Designing a nanobody against a Bacillaceae recombinase family protein

The surface this nanobody covers comprises one face of a helix, a short strand and nearby loops, including the N-terminus, of a recombinase family protein from Bacillaceae.

Target: MLEQLKTAVGYVRFASLEDGGLQRSNAIVNYCTNKGILVEKILDDRESGYSPLVTRNGGCKLIDYVDSGEIDYIILSYLHELSRDNEELYHFLKLLKEKGIELIVLSSINIERSYFENLFKDFADRDFQLPRLERGYLYE

Starting nanobody: QVQLVESGGGLVQPGRSLRLSCAASGYTVSKYVNAWYRQAPGKQRELVASIFRSGDTNYADSVKGRFTISRDNGKNTVYLQMNSLKPEDTAVYYCNVQGVNYWGQGTQVTVSS

Predicted starting complex, target first:
């Protein structure tokens, strides 16, 4: 009965103690349940969004998943959980496009194409993965 | 065909324990993400615990440290060990597997003096 499902990895970064961190992890599981997506793992870190992703315990594992190319989606509650470093974000979105991995973000606040065009205005190559925004899984 | 049968609910006093079982057929529990949800009267169904293909687990804040999700691959069964039960845990408990839109009848857990 169960067919080959598309697969995802979730990622959550805890900036402070509050219920929102657990809510964000649960939102990812609920989203995947509703969409018939198999969430392989939810990775997490307790680090600044300015720390390099590769140096984070969860972040380095996330990069390993991307490099393998064996997943279909990365799912975040908020884009800034991934990185607050514009250069890192730019290169990560390009890598996702190279690997055919779609980025899904459950919060849609201030994430439009024009936002990314402005954010990356100093980079010559604009061929990067535009995230897919999915409302209704977080309170904002 | 996927079938999920919940059992092990009952009426218990606060502080006691119960173990819920979800007997699965039509799929291999270790190849998918399995979860327990609960629904109390007048409330929305909420995620309680998940067990991922890797064996990693995730819990709702309200049950973390008290509940343990596990599986027995030989019996193709998922469990929820519920310790230190509180009246707030009173609900119908449902098991679920990702990729299947199926919700059985569930099993009632009532925690009351």
């Amino acid at each position: 009965m169960l067919e080959q499902l598309k697969t995802a990895v979730g990622y959550v970064r805890f900036a402070s103690l509050e219920d929102g961190g657990l809510q964000r992890s649960n939102a990812i599981v609920n989203y995947c349940t509703n969409k018939g997506i198999l969430v392989e793992k939810i990775l997490d870190d307790r680090e600044s969004g300015y720390s390099p992703l590769v140096t984070r315990n969860g972040g380095c594992k996330l990069i390993d998943y991307v490099d393998s190319g064996e997943i279909d989606y990365i799912i975040l509650s908020y884009l800034h959980e991934l990185s607050r470093d514009n250069e890192e974000l730019y290169h990560f979105l390009k890598l996702l496009k190279e690997k055919g991995i779609e980025l899904i973000v459950l919060s849609s606040i201030n994430i439009e194409r024009s936002y990314f065009e402005n954010l990356f205005k100093d980079f010559a190559d604009r061929d990067f993965q535009l995230p897919r925004l999915e409302r209704g899984y977080l309170y904002e | 065909q996927v079938q999920l049968v919940e059992s092990g609910g009952g009426l218990v006093q606060p502080g006691r324990s119960l173990r819920l079982s979800c007997a699965a057929s039509g799929y291999t529990v270790s190849k998918y993400v399995n979860a327990w949800y609960r629904q109390a009267p007048g409330k929305q169904r909420e995620l309680v615990a998940s067990i991922f293909r890797s064996g990693d687990t995730n819990y709702a804040d309200s049950v973390k440290g008290r509940f343990t999700i596990s599986r027995d691959n030989g019996k193709n069964t998922v469990y929820l060990q519920m310790n230190s039960l509180k009246p707030e845990d009173t609900a119908v408990y449902y098991c679920n597997v990702q990729g299947v839109n199926y919700w059985g009848q569930g099993t009632q857990v009532t925690v009351s003096s």

Numbering runs sequentially along each chain and follows no antibody scheme. Every structure and effect here is computed, with nothing measured in a lab. Each step makes one binder mutation in the best design so far.

1. Problem: In CDR2, D56 forms a salt bridge with target K41. True or false: D56→H is predicted to cost some binding. Solution: True, predicted binding is lost, so D56 stays. The variant has no reliable docking position, perhaps because a mostly neutral histidine cannot replace a negative charge beside lysine.

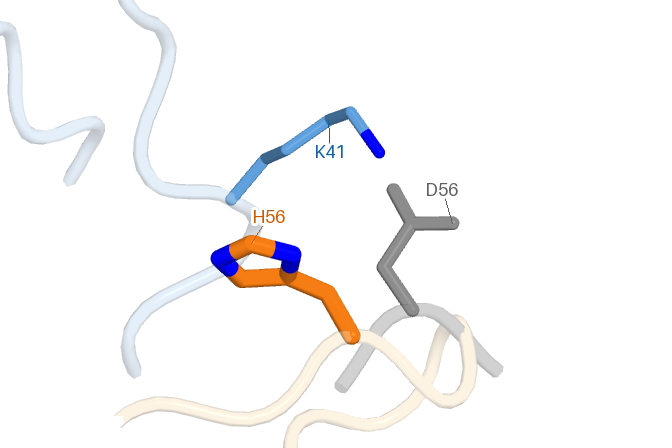
D56→H near target K41, with the old side chain gray, the new one orange and target residues blue. In every panel, a dashed line is a polar contact in that particular model; some don't hold up in repeat predictions, and the text doesn't count them.

2. Problem: F52 in CDR2 rests against target V39 and I42. What happens to binding with F52→Q? Solution: Modelled binding gets weaker, and F52 is kept. The complex becomes uncertain, and a polar amide is probably a poor substitute for a ring covering two hydrophobic side chains.

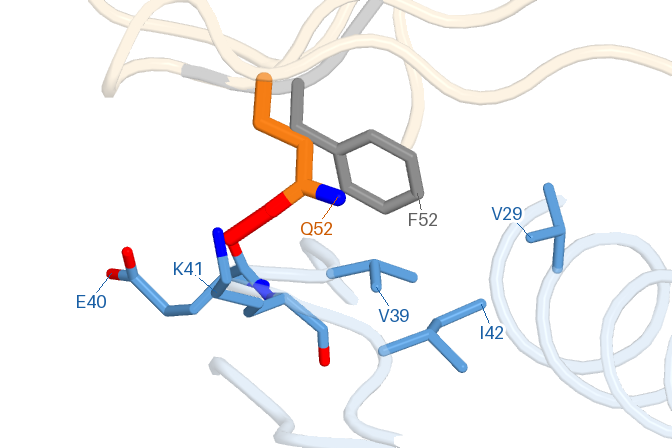
F52→Q among target V29, V39, E40, K41 and I42.

3. Problem: R53 in CDR2 pairs its charge with target E40. Determine whether binding rises after R53→H. Solution: No, it is predicted to fall, so R53 remains. No dependable arrangement emerges. Histidine is shorter than arginine and usually uncharged, which likely costs the salt bridge.

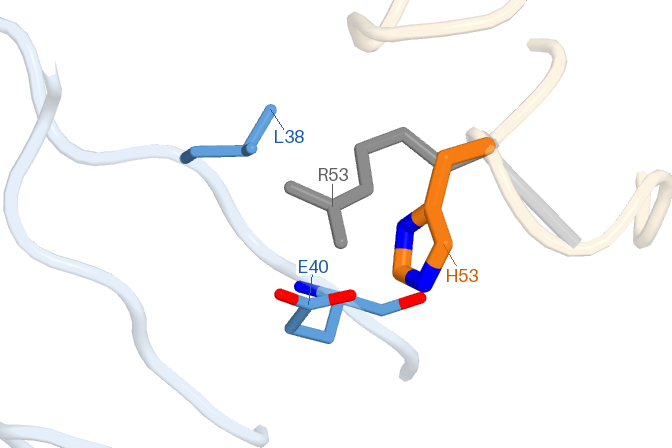
R53→H, overlaid on the earlier design's pose, near target L38 and E40.

4. Problem: D56 still bridges to target K41. Tell me whether D56→Y binds better or worse than the best design so far. Solution: Worse, by prediction, and the starting design stands. This variant cannot be placed with confidence either. Both rings tried here give up the negative charge, suggesting that it matters more than added surface.

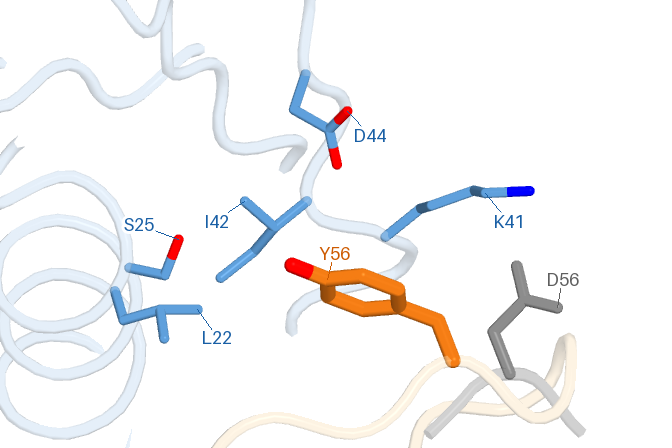
D56→Y with target L22, S25, K41, I42 and D44.

5. Problem: S54 in CDR2 only grazes target K41. Does S54→D make a better binder? Solution: Yes, in the prediction it does, and D54 is carried forward. It forms a salt bridge with target K41, so a second acid beside that lysine probably explains the gain. Elsewhere, binder Y32 gains a hydrogen bond to the backbone of target L2, and binder L47 meets target N30.

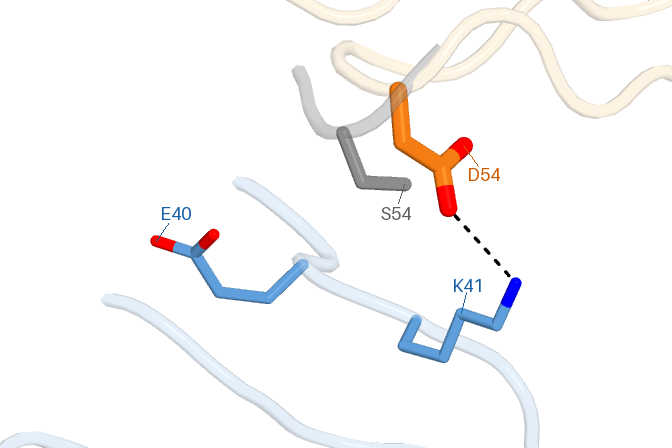
S54→D beside target E40 and K41.

6. Problem: G99 in CDR3 lies just within reach of target L2, L5 and G36. Summarise the binding consequence of G99→L. Solution: Greatly reduced predicted binding, so G99 stays. The binder finds no convincing fit. There may be no room for a leucine, or the loop may need a backbone shape that glycine allows.

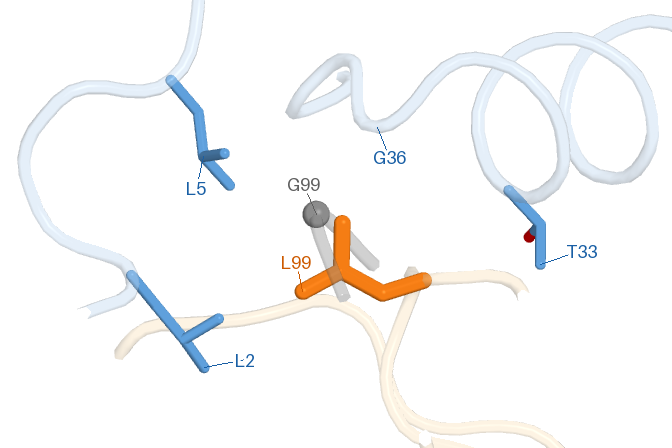
G99→L among target L2, L5, T33 and G36.

7. Problem: N58 in CDR2 now only brushes target L22, S25, N26 and I42. True or false: N58→L is expected to cost some binding. Solution: False; predicted binding gains greatly, and L58 joins D54. The leucine settles against target L22, S25 and N26. A nonpolar side chain of similar size probably covers this helix face more snugly, without the cost of stripping water from an amide.

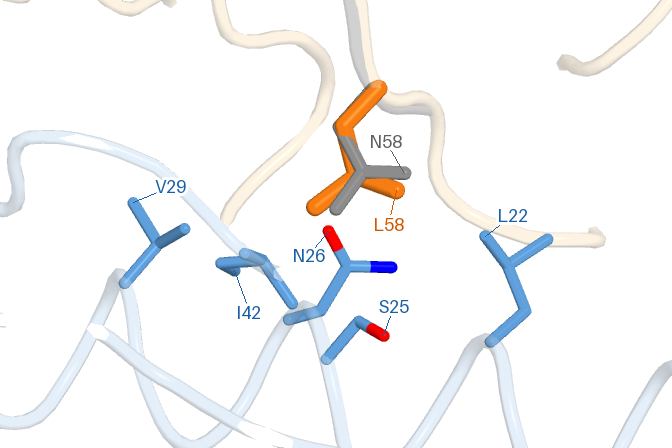
N58→L with target L22, S25, N26, V29 and I42.

8. Problem: F52 now lies against target V29, V39 and I42. What happens if we go with F52→V? Solution: Computed binding gets much weaker, and F52 stays. No trustworthy complex results. Valine is hydrophobic but small, so together with the glutamine result this suggests that the patch needs both bulk and nonpolar character.

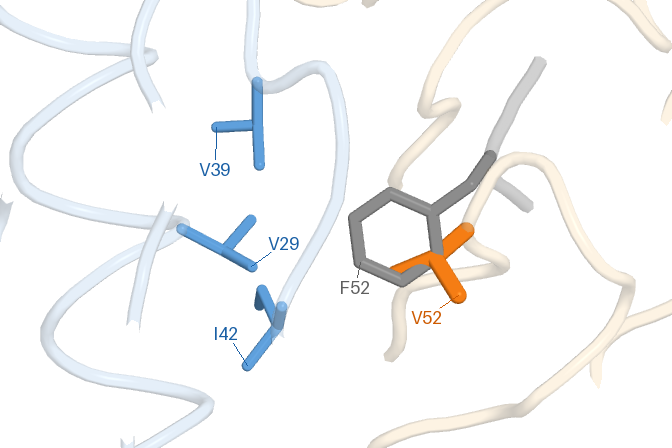
F52→V facing target V29, V39 and I42.

9. Problem: D54 holds its salt bridge to target K41. Determine whether binding rises after D54→K. Solution: No, it falls in the model, and D54 is retained. The new lysine makes no lasting target contact, although binder D61 picks up target L22. Acid beating both serine and lysine supports the idea that charge attraction matters here.

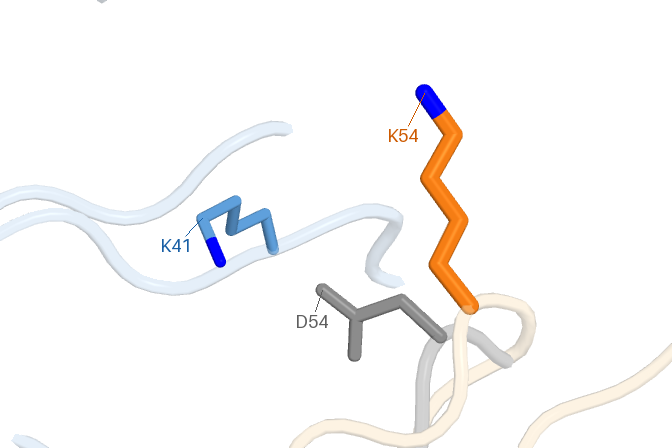
D54→K near target K41.

10. Problem: S50 in CDR2 makes only glancing contact with target V29. Tell me whether S50→V leaves binding better or worse. Solution: Neither; predicted binding looks about equal, so S50 stays. Valine likewise hardly reaches target V29. Other contacts shift and may cancel out: for example, binder Q98 gains a hydrogen bond to the backbone of target I37, while binder Y37 loses one to target N30.

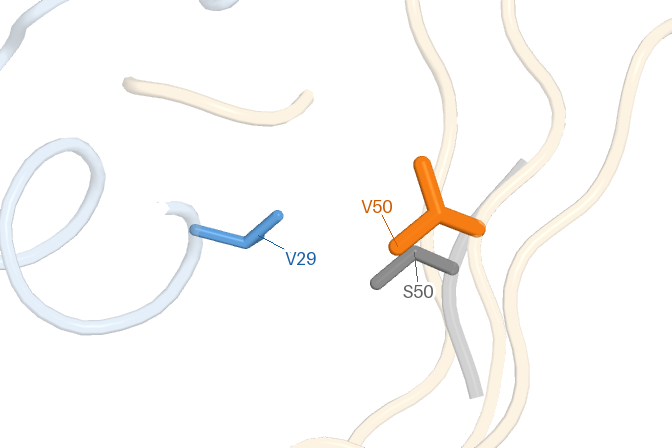
S50→V next to target V29.

11. Problem: V33 in CDR1 sits against target L38 and V39. Does V33→L make a better binder? Solution: Yes, modelled binding improves, and L33 is carried forward. It contacts target V29 instead, plausibly because the longer side chain reaches the helix. Binder F52 trades target V29 for K41, while binder D61 and Q98 gain contact with target L22 and L38, respectively.

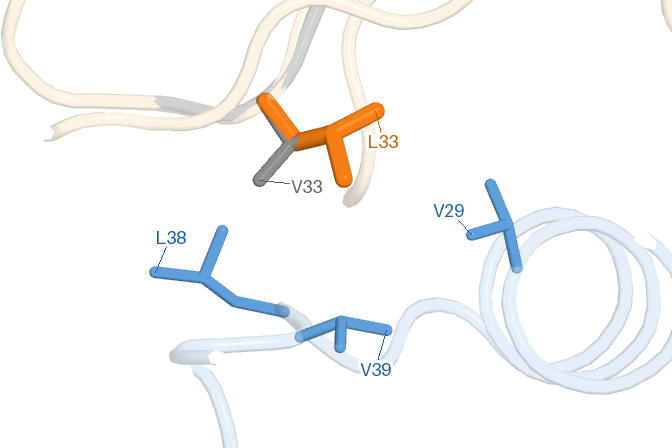
V33→L with target V29, L38 and V39.

12. Problem: L58 leans on target S25 and N26. Summarise what L58→Y does to binding. Solution: Sharply reduced binding in the prediction, so L58 remains. The binder's placement becomes unreliable. A site that accepts asparagine and prefers leucine may be too tight for a long, rigid aromatic side chain.

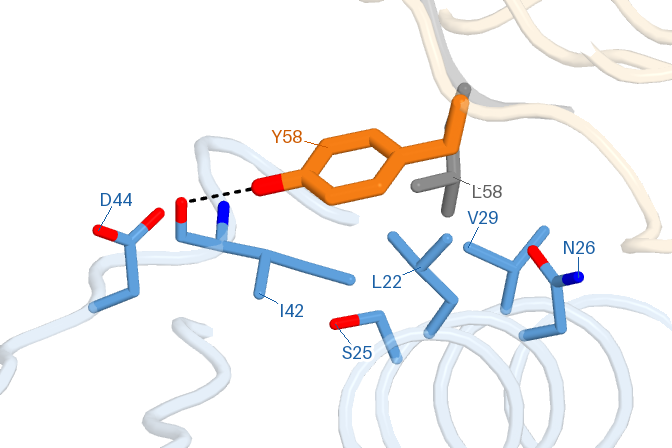
L58→Y among target L22, S25, N26, V29, I42 and D44.

13. Problem: S50 still just skims target V29. True or false: S50→N is predicted to cost binding. Solution: True, much of the predicted binding is lost, and S50 is kept. There is no well-defined complex to inspect. Since valine is tolerated, the trouble may be fitting a longer, polar amide into a confined space.

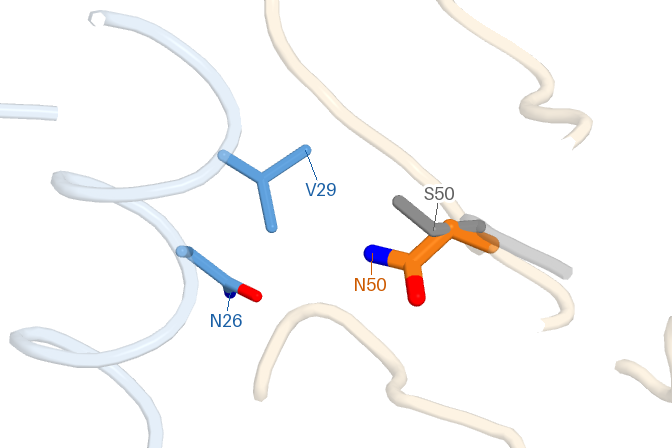
S50→N near target N26 and V29.

14. Problem: Y59 in CDR2 hydrogen-bonds through its backbone to target N26. What happens to binding with Y59→F? Solution: Nothing really; predicted binding is roughly unchanged, and Y59 stays. Phenylalanine keeps the same backbone bond, which is presumably why losing the side-chain hydroxyl matters so little.

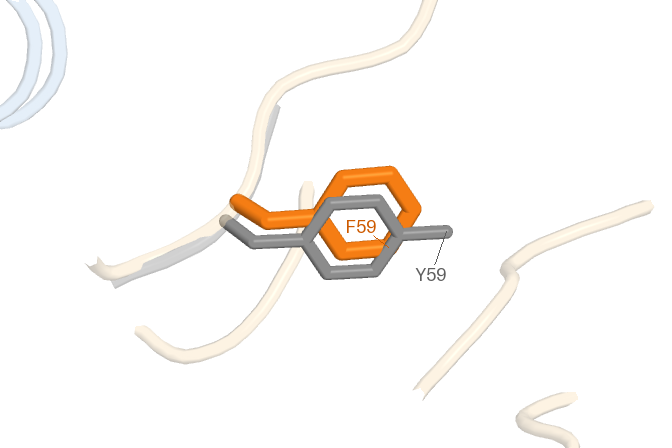
Y59→F, with no target residue close enough to be drawn.

15. Problem: Y32 in CDR1 nestles against target L2, L5 and L38. Determine whether binding rises after Y32→F. Solution: No, computed binding stays flat, so Y32 remains. Phenylalanine touches the same leucines, suggesting that the ring does the work. Binder D61 and K64 lose contact with target L22 at no evident cost.

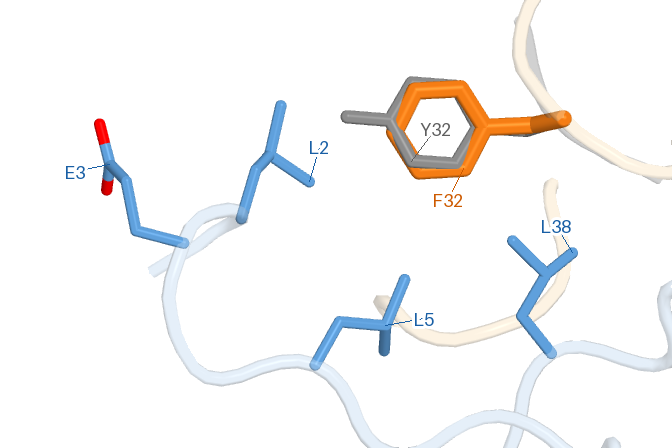
Y32→F with target L2, E3, L5 and L38.

16. Problem: N96 in CDR3 scarcely reaches target T33. Tell me whether N96→D binds better or worse than the best design so far. Solution: Far worse, as modelled, and N96 stays. Aspartate has the same faint contact, and binder D61 loses target L22. These contacts do not explain so large a drop.

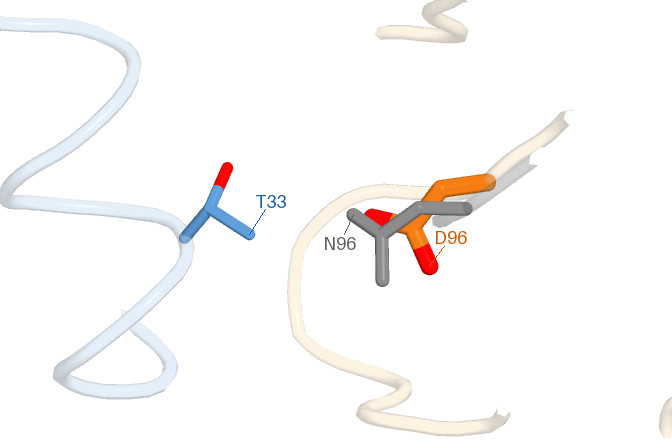
N96→D beside target T33.

The best design overall is V33→L + S54→D + N58→L. It has a confidently modelled interface and is predicted to bind far better than the starting nanobody.

Final nanobody: QVQLVESGGGLVQPGRSLRLSCAASGYTVSKYLNAWYRQAPGKQRELVASIFRDGDTLYADSVKGRFTISRDNGKNTVYLQMNSLKPEDTAVYYCNVQGVNYWGQGTQVTVSS

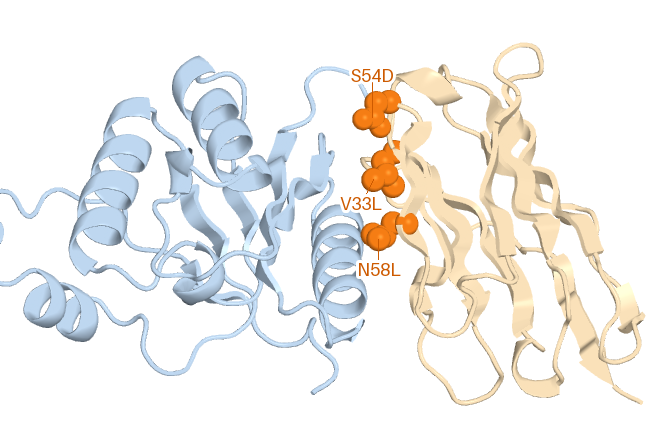
The whole final complex, with the target pale blue, the binder pale orange and the side chains that differ from the start as orange spheres.

Against this target, the predictions favor matched charges in CDR2: binder D54 and D56 at target K41, and binder R53 at target E40. They also favor hydrophobic side chains of suitable size. Binder F52 spans target V39, K41 and I42, binder L58 covers target S25 and N26, and binder L33 reaches target V29. Either tyrosine or phenylalanine at binder position 32 suits target L2, L5 and L38. Binder Y37 and Q98 supply hydrogen bonds around target T33, though no step tests them.

The predictions disfavor giving up those paired charges, making binder position 52 small or polar, or putting tyrosine at 58. Even binder positions with little target contact need care: the predictions favor glycine over leucine at 99, serine or valine over asparagine at 50, and asparagine over aspartate at 96.